# Designing a minibinder against a TubC N-terminal docking domain protein

The target is a TubC N-terminal docking domain-containing protein from Paraburkholderia, and the sequence here may be just one domain of it. The site spans several helices, a short stretch of beta strands and the loops between them.

Target sequence: MNIRDLIQEAKAAGVRLYLHDGKVKLRGDAEAMKALKPKLAPHKAAILAYLQDAEQQASEFWPWAPYLTTADVERFRTELVGIIEKLADMEHWPDEHRDDVLSRAIRGPLADLLPNLHHFNQRLTEATAQAAAREATKQRTWRFDR

Starting binder, 74 residues: QFAFLDELRSKSPRLFKKLIPFAKSFFESALEQGYSIEKIVKFISKLFGFDKEEAEEVVEYLREKSGDEYEDLN

Co-folded model of the target and the binder:
């Protein structure tokens, strides 16, 4: 039985093997792991080598392909535009600045899409909270000024 | 603990609800494809624009919420 077959047997039983901190780790059902550990442990070094080789062959350019469809990209870009427009309105951006930010957000690399969405959503949330806080303070201050 | 994710959930709940399921799907498939935790953290960091500590928190959160047991191979 080669190491690949052993790993596939574990996978079929619901136990996944992976690397963390240079060590082989298991995840899955507790009973399945308890049953499989005695069979896997004698092959620890070979399993480690197999997983290290598999990791070296894993594509560093693959993080987007399996999980971000064209529809997802369109949806996220639409949301990003909406957030930027709201923020621009709240902060009274000059037209030139608004156009520049929108152009970079829409035409920028795909790798920046979710980071930008996160960034501008945080800014919009903060701007909204600050506006709400200022209104509450003005109402309280106005009352005491009387 | 999960200070970054708690803040994200509180301040950006709509974004949190969209990002966490996506990150979970990526995490599970990346493990299946043979990625190490370190490589997954690097990809999460790049994917969402999180720093390393933030991405590590995301991965730890996803591991805790999986319902699976995690153990070392002796």
């Amino acid at each position: 039985m080669n190491i690949r077959d052993l790993i596939q047997e574990a996978k079929a039983a619901g136990v996944r093997l992976y690397l963390h901190d240079g060590k082989v780790k298991l995840r899955g059902d507790a009973e399945a792991m308890k049953a499989l550990k005695p069979k896997l442990a004698p092959h620890k070094a070979a399993i480690l080598a197999y997983l290290q080789d598999a990791e070296q062959q894993a594509s560093e350019f693959w993080p987007w392909a399996p999980y971000l469809t064209t529809a997802d990209v369109e949806r996220f870009r639409t949301e990003l535009v909406g957030i930027i427009e709201k923020l621009a309105d709240m902060e009274h951006w000059p037209d030139e600045h608004r156009d520049d930010v929108l152009s970079r957000a829409i035409r920028g690399p795909l790798a920046d899409l979710l980071p930008n969405l996160h960034h501008f959503n945080q800014r919009l949330t903060e701007a909204t909270a600050q506006a709400a806080a200022r209104e509450a303070t003005k109402q309280r201050t106005w009352r005491f000024d009387r | 603990q999960f200070a970054f994710l708690d803040e994200l959930r509180s301040k950006s709940p709509r974004l949190f609800k969209k990002l966490i399921p996506f990150a979970k799907s990526f995490f599970e498939s990346a493990l299946e494809q043979g990625y190490s935790i370190e490589k997954i953290v690097k990809f999460i960091s790049k994917l969402f624009g999180f720093d390393k500590e933030e991405a590590e928190e995301v991965v730890e959160y996803l591991r805790e919420k999986s319902g699976d047991e995690y153990e070392d191979l002796n």

All the structures and binding outcomes below come from computation, and none has been measured. Each mutant is built on the best design so far, which I call the working design, and compared with it.

## The binder's tail and third helix

The Glu69Phe mutant is predicted to engage the target more strongly than the starting design does. The start has no reliable docked position, so there are no old contacts to compare. Phe69, in a loop of the binder's C-terminal tail, rests against target Ala30 and Met33 and forms a backbone-to-backbone hydrogen bond with target Gly28. That nonpolar patch probably suits an aromatic ring better than a carboxylate. This mutant becomes the working design.

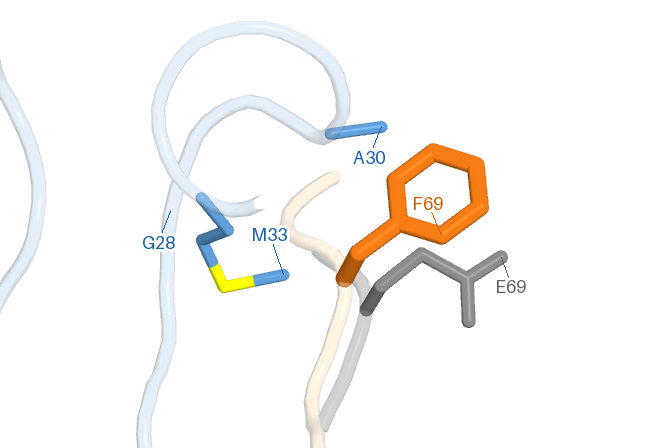
Glu69Phe, with the old side chain in gray, the new one in orange, and target Gly28, Ala30 and Met33 in blue. Throughout, dashed lines are the polar contacts of just the one model drawn; the text counts only contacts that most of the models share.

For Gly49Asn, predicted affinity falls relative to the working design. Gly49, in the loop after the binder's third helix, only grazes target Pro115 and His118, and with Asn the binder cannot be placed with confidence. The loop may need glycine's small size or backbone freedom, and Gly49 stays.

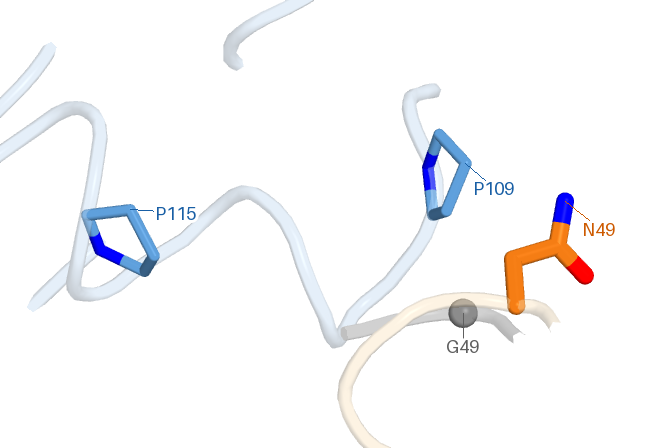
Gly49Asn beside target Pro109 and Pro115.

With Leu47Gln/Ser66Tyr, the modelled binder holds the target far less firmly. Leu47 in the third helix lies against target Leu114, while Ser66 in the fourth just brushes target Arg27. The mutant has no dependable binding mode and is dropped. A polar amide in a leucine-to-leucine contact is a plausible cause, but the bulky tyrosine could also contribute.

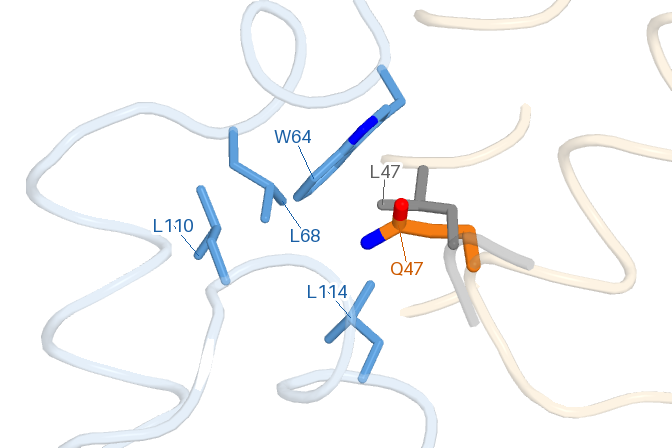
Leu47Gln with target Trp64, Leu68, Leu110 and Leu114.

The binder is next altered by Phe43Met, and its predicted grip loosens. Phe43, also in the third helix, leans on target Trp64, whereas the mutant's placement is uncertain. Losing a contact between aromatic rings may be costly in this particular background, so the change is not taken.

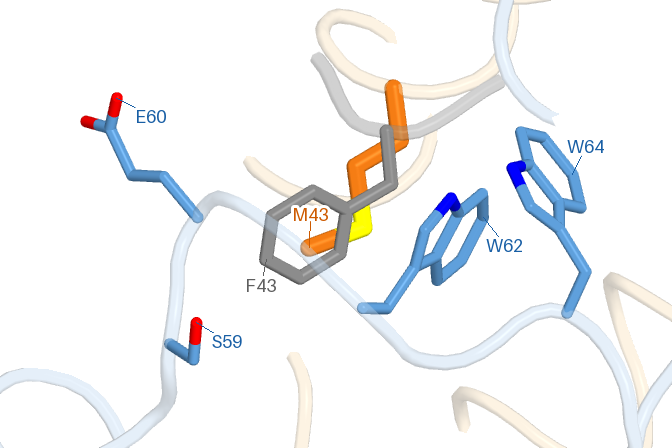
Phe43Met with target Ser59, Glu60, Trp62 and Trp64.

## The strand pairing

Tyr70Phe/Asp72Ser is predicted to make the binder more potent at binding the target. Both positions lie in the binder's short strand. Phe70 sits against target Tyr18 and Arg27, as Tyr70 does. Position 72 trades a salt bridge with target Lys25 for a hydrogen bond to it, and adds a backbone hydrogen bond to target Lys37. Elsewhere, binder Glu32 meets target Lys11, and binder Lys39 loses its salt bridge with target Glu55. Neither change can be credited alone, and both are carried forward.

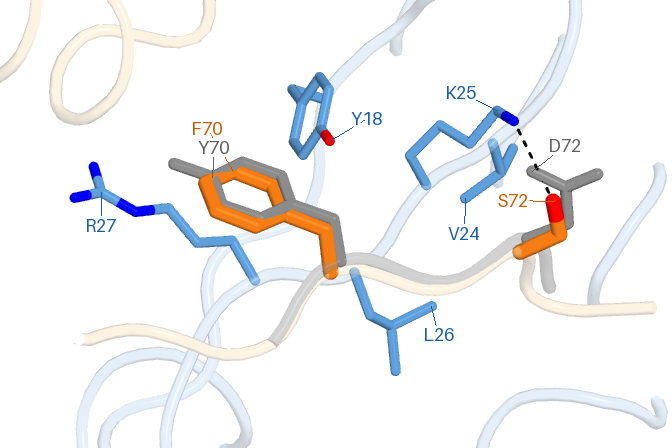
Tyr70Phe/Asp72Ser with target Tyr18 and Val24 through Arg27.

The computed outcome of Glu71Ile is a greatly destabilized complex. Both residues pair their backbone with that of target Leu26 and touch target Met33. Isoleucine adds a nonpolar contact with Leu26 but gives up the salt bridge to target Lys37. The charge pair seems to be worth much more than the extra packing, and Glu71 stays.

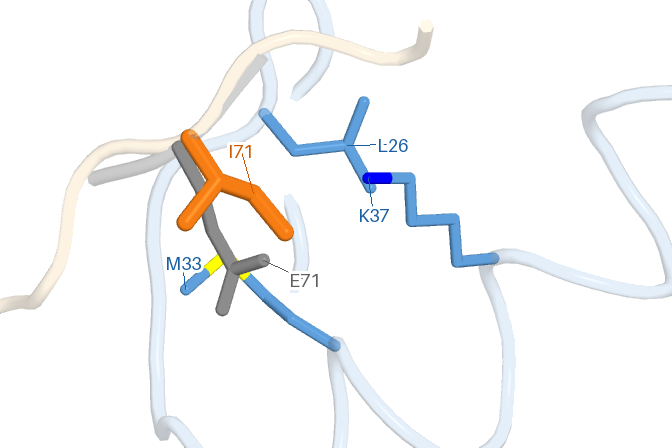
Glu71Ile with target Leu26, Met33 and Lys37.

## The target's tryptophan loop and nearby helices

The Leu47Asn mutant is expected to engage the target far less strongly than the working design. Leu47 now nestles against both Trp64 and Leu114 of the target, and with Asn no convincing complex emerges. This single change, also discarded, supports the idea that a polar amide is a poor match for that hydrophobic surface.

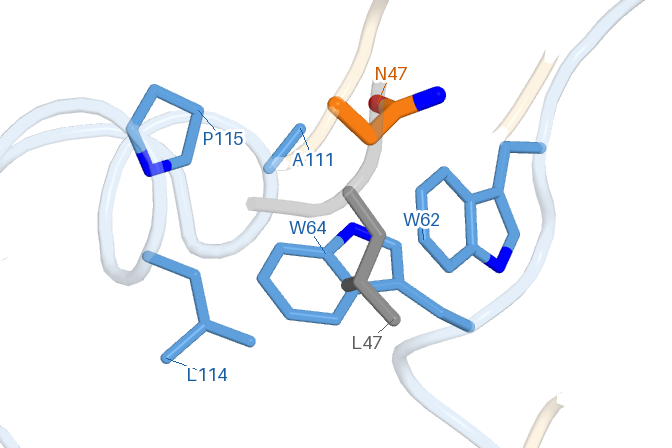
Leu47Asn with target Trp62, Trp64, Ala111, Leu114 and Pro115.

For Phe50Leu, computed affinity falls sharply. Phe50, in the loop beside Gly49, lies against target His118, and the mutant has no well-defined docking. Leucine is still hydrophobic, so the size or flat face of the ring is probably what matters. Phe50 is kept.

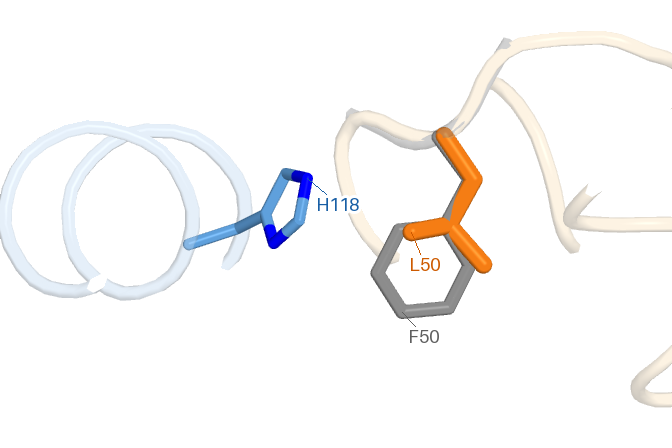
Phe50Leu, overlaid on the earlier design's pose, with target His118.

With Tyr35Phe, the binder is predicted to hold the target more firmly. Tyr35, in the loop before the third helix, touches only target Ala58, while Phe35 also reaches target Ser59 and Trp62. Removing the hydroxyl may let the ring settle closer without burying a polar group. Binder Ser72 gains packing against target Lys25, while binder Glu32, Gln33 and Lys39 lose contacts with target Lys11, Tyr67 and Glu55, respectively. Phe35 joins the working design.

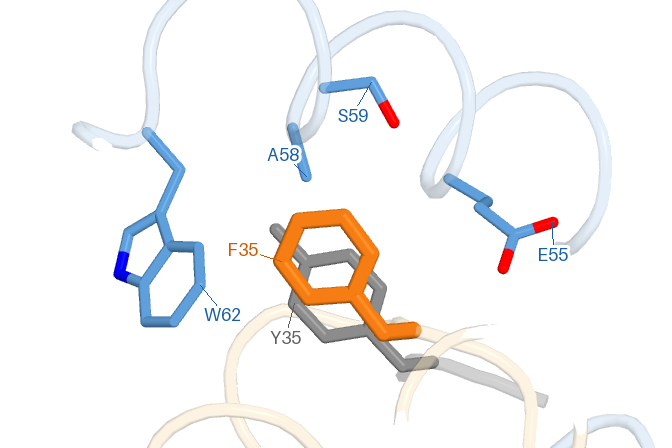
Tyr35Phe with target Glu55, Ala58, Ser59 and Trp62.

The binder is then altered by Phe43Met/Phe70Tyr, which tightens its modelled grip. Phe43 touches target Trp62 and Trp64, but Met43 keeps only Trp62. The restored Tyr70 lies against target Tyr18 and Arg27, just as Phe70 does. These contacts don't explain the gain. Since Phe43Met alone is unfavorable in the earlier design, which also has Tyr70, its effect may depend on the intervening changes at positions 35 and 72. Met43 and Tyr70 both go forward.

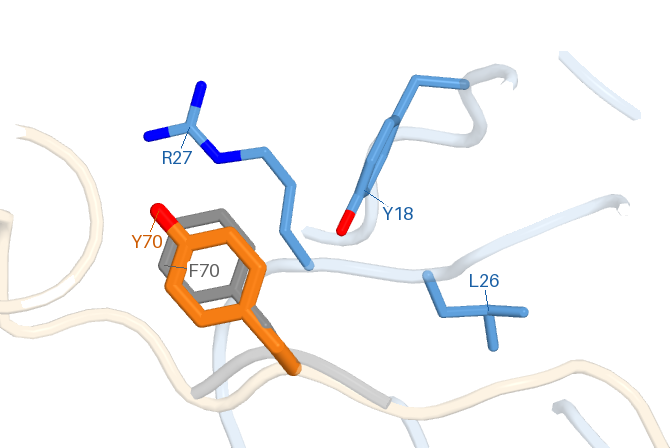
Phe70Tyr with target Tyr18, Leu26 and Arg27.

## The target's strands and the helix around His118

Gly49Asn/Glu71Gly is expected to render the binder far less potent. In the working design, Gly49 skims target Pro115 and His118, while Glu71 pairs with target Leu26, touches Met33 and forms a salt bridge with Lys37. The mutant cannot be docked reliably and is set aside. Glycine at 71 removes the charge and may make the strand floppier, although either change could be responsible.

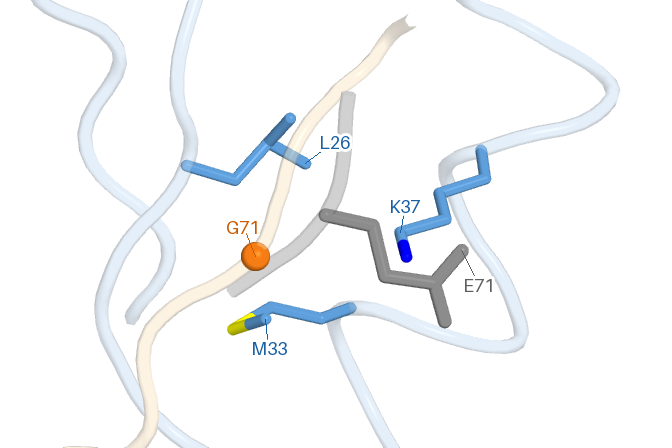
Glu71Gly with target Leu26, Met33 and Lys37.

The predicted outcome of Ser12Arg/Asp68Glu is a much less stable complex. Ser12, in the loop after the binder's first helix, hydrogen-bonds to target Asn121. Asp68, in the tail, sits against target Arg27 and Gly28 and forms a salt bridge with the arginine. The mutant has no trustworthy bound arrangement and is dropped. Both new side chains are longer and may overshoot their partners, but their effects can't be separated.

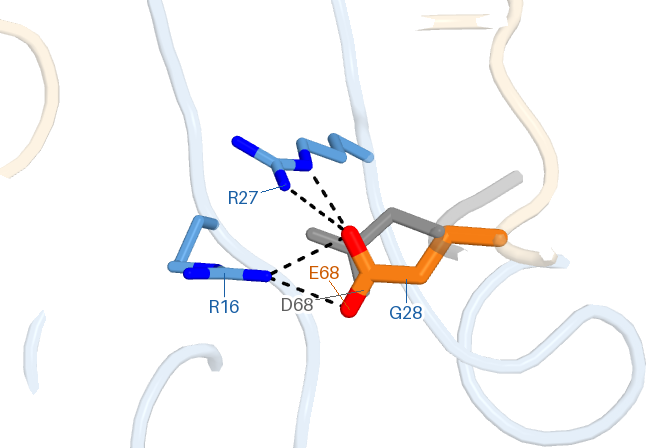
Asp68Glu with target Arg16, Arg27 and Gly28.

The Gly49Asn mutant of the current working design engages the target far less strongly in the prediction. Again, glycine's faint contacts with target Pro115 and His118 give way to an uncertain placement. So large a loss from so light a contact suggests a problem with loop shape or crowding. Gly49 remains.

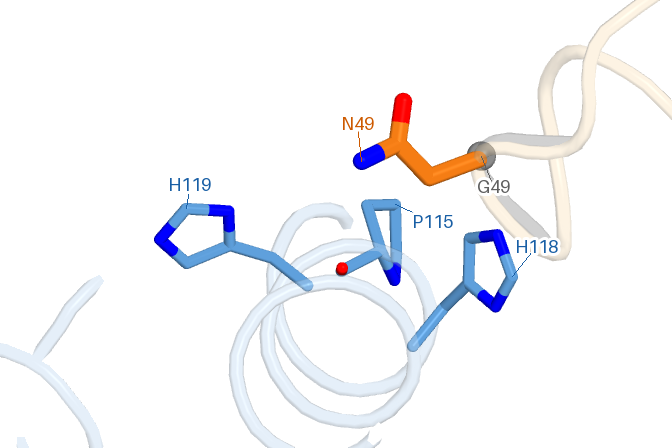
Gly49Asn, overlaid on the earlier design's pose, with target Pro115, His118 and His119.

For Arg63Met, predicted affinity rises. Arg63, in the binder's fourth helix, hydrogen-bonds to target Tyr18, which Met63 only grazes. Binder Phe69 regains a contact with target Met33 that has lapsed along the way, and binder Glu54 loses a hydrogen bond to target His118. The contacts offer no clear explanation, though removing a positive charge near the target's arginine-bearing strands might help. Met63 is carried forward.

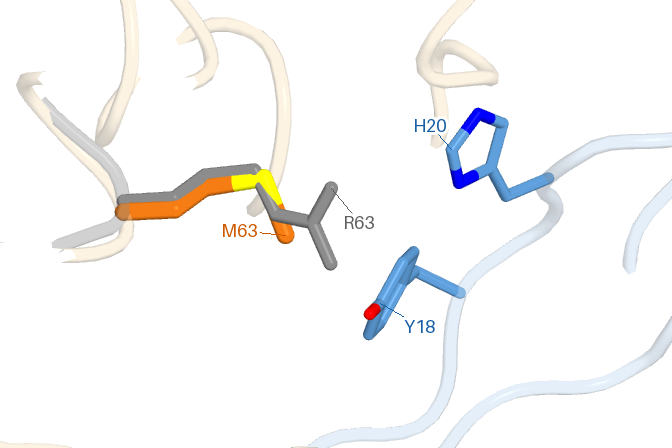
Arg63Met with target Tyr18 and His20.

With Phe50Thr, the modelled binder holds the target much less firmly. Thr50 still touches target His118, as Phe50 does, so contact alone is evidently not enough. Together with the leucine result, this suggests that the loop needs a broad aromatic ring, and Phe50 stays.

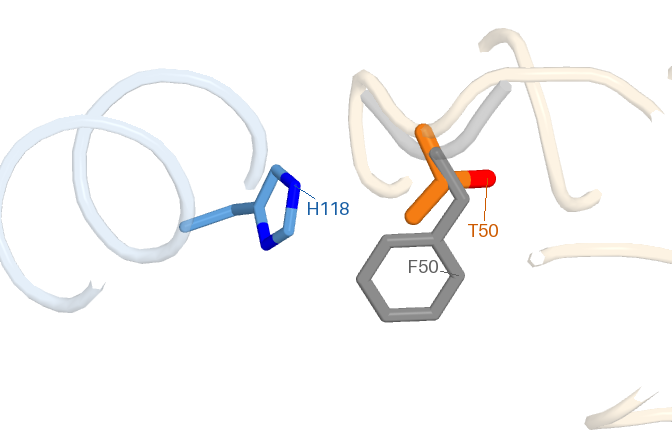
Phe50Thr beside target His118.

## The binder's loops around the target's strands

The binder is altered by Leu73Arg, and its computed grip loosens greatly. Leu73, just past the binder's strand, pairs its backbone with that of target Val24 and tucks among target Val24, Leu26, Leu40, Ala41 and Lys44. With arginine there is no credible docked structure. A long, positive side chain probably fits poorly in a mostly nonpolar pocket edged by lysine, and Leu73 is retained.

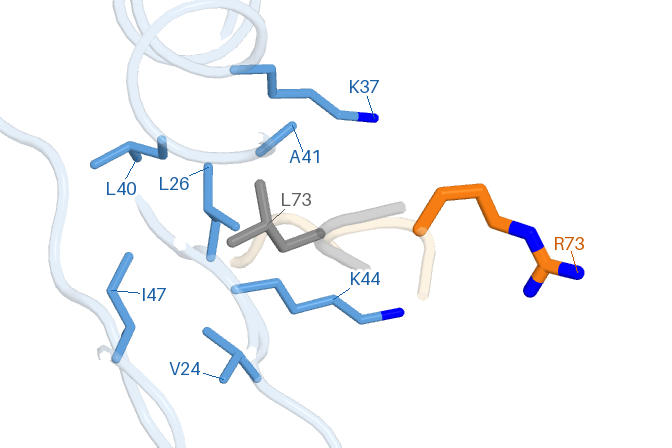
Leu73Arg, overlaid on the earlier design's pose, with target residues including Val24, Leu26, Leu40, Ala41 and Lys44.

Ser36His/Phe69Ser is predicted to leave the binder far less potent. Ser36, in the loop before the third helix, touches target Leu19 and hydrogen-bonds to target Glu55 through both backbone and side chain. Phe69 covers target Ala30 and Met33 and bonds to the backbone of Gly28. The mutant's position on the target is unresolved, and it is discarded. Histidine may crowd a snug polar site and serine may leave the nonpolar patch uncovered, but neither effect is isolated.

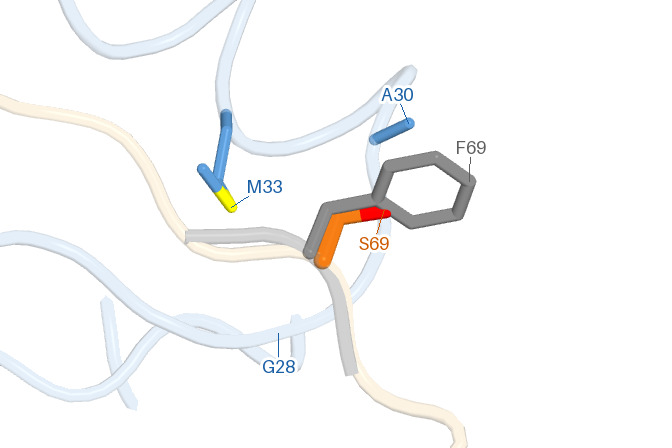
Phe69Ser with target Gly28, Ala30 and Met33.

## The whole interface

The best design overall is Tyr35Phe/Phe43Met/Arg63Met/Glu69Phe/Asp72Ser. It is predicted to bind far better than the start, with a confidently modelled interface.

Final sequence: QFAFLDELRSKSPRLFKKLIPFAKSFFESALEQGFSIEKIVKMISKLFGFDKEEAEEVVEYLMEKSGDFYESLN

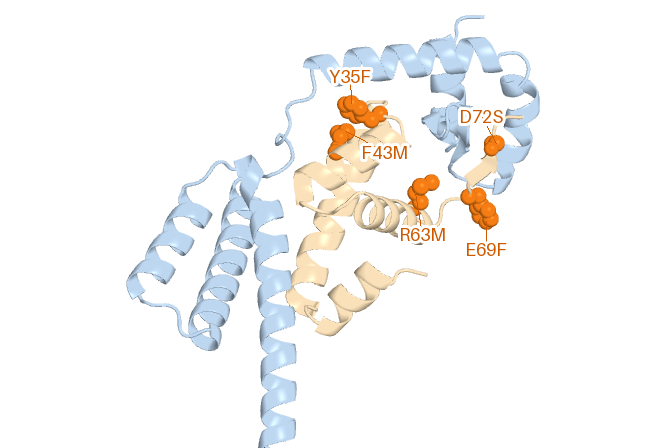
The final complex, with the target in pale blue, the binder in pale orange, and side chains that differ from the start as orange spheres.

The predictions favor a binder whose tail makes backbone hydrogen bonds with target Val24, Leu26 and Gly28. Along that tail they favor Phe69 over target Ala30 and Met33, an acidic residue at 71 for target Lys37, and Leu73 in the nonpolar pocket. Position 70 appears to accept Tyr or Phe, and 72 does not need a charge.

Elsewhere they favor hydrophobic binder side chains: Phe35 by target Trp62, Leu47 against target Trp64 and Leu114, and an aromatic ring at 50 for target His118. Met is preferred to Arg at 63, while the choice between Met and Phe at 43 seems to depend on context. Binder Phe22 and Phe26 also cover the surface around target Tyr67, though no mutant tests them.

The changes to avoid, by these predictions, are polar amides at 47, Asn in place of Gly49, smaller nonaromatic residues at 50, loss of the acid at 71 and arginine at 73. Binder Ser12, Ser36, Ser66 and Asp68 are sensible to keep too, although the evidence for them comes only from paired changes.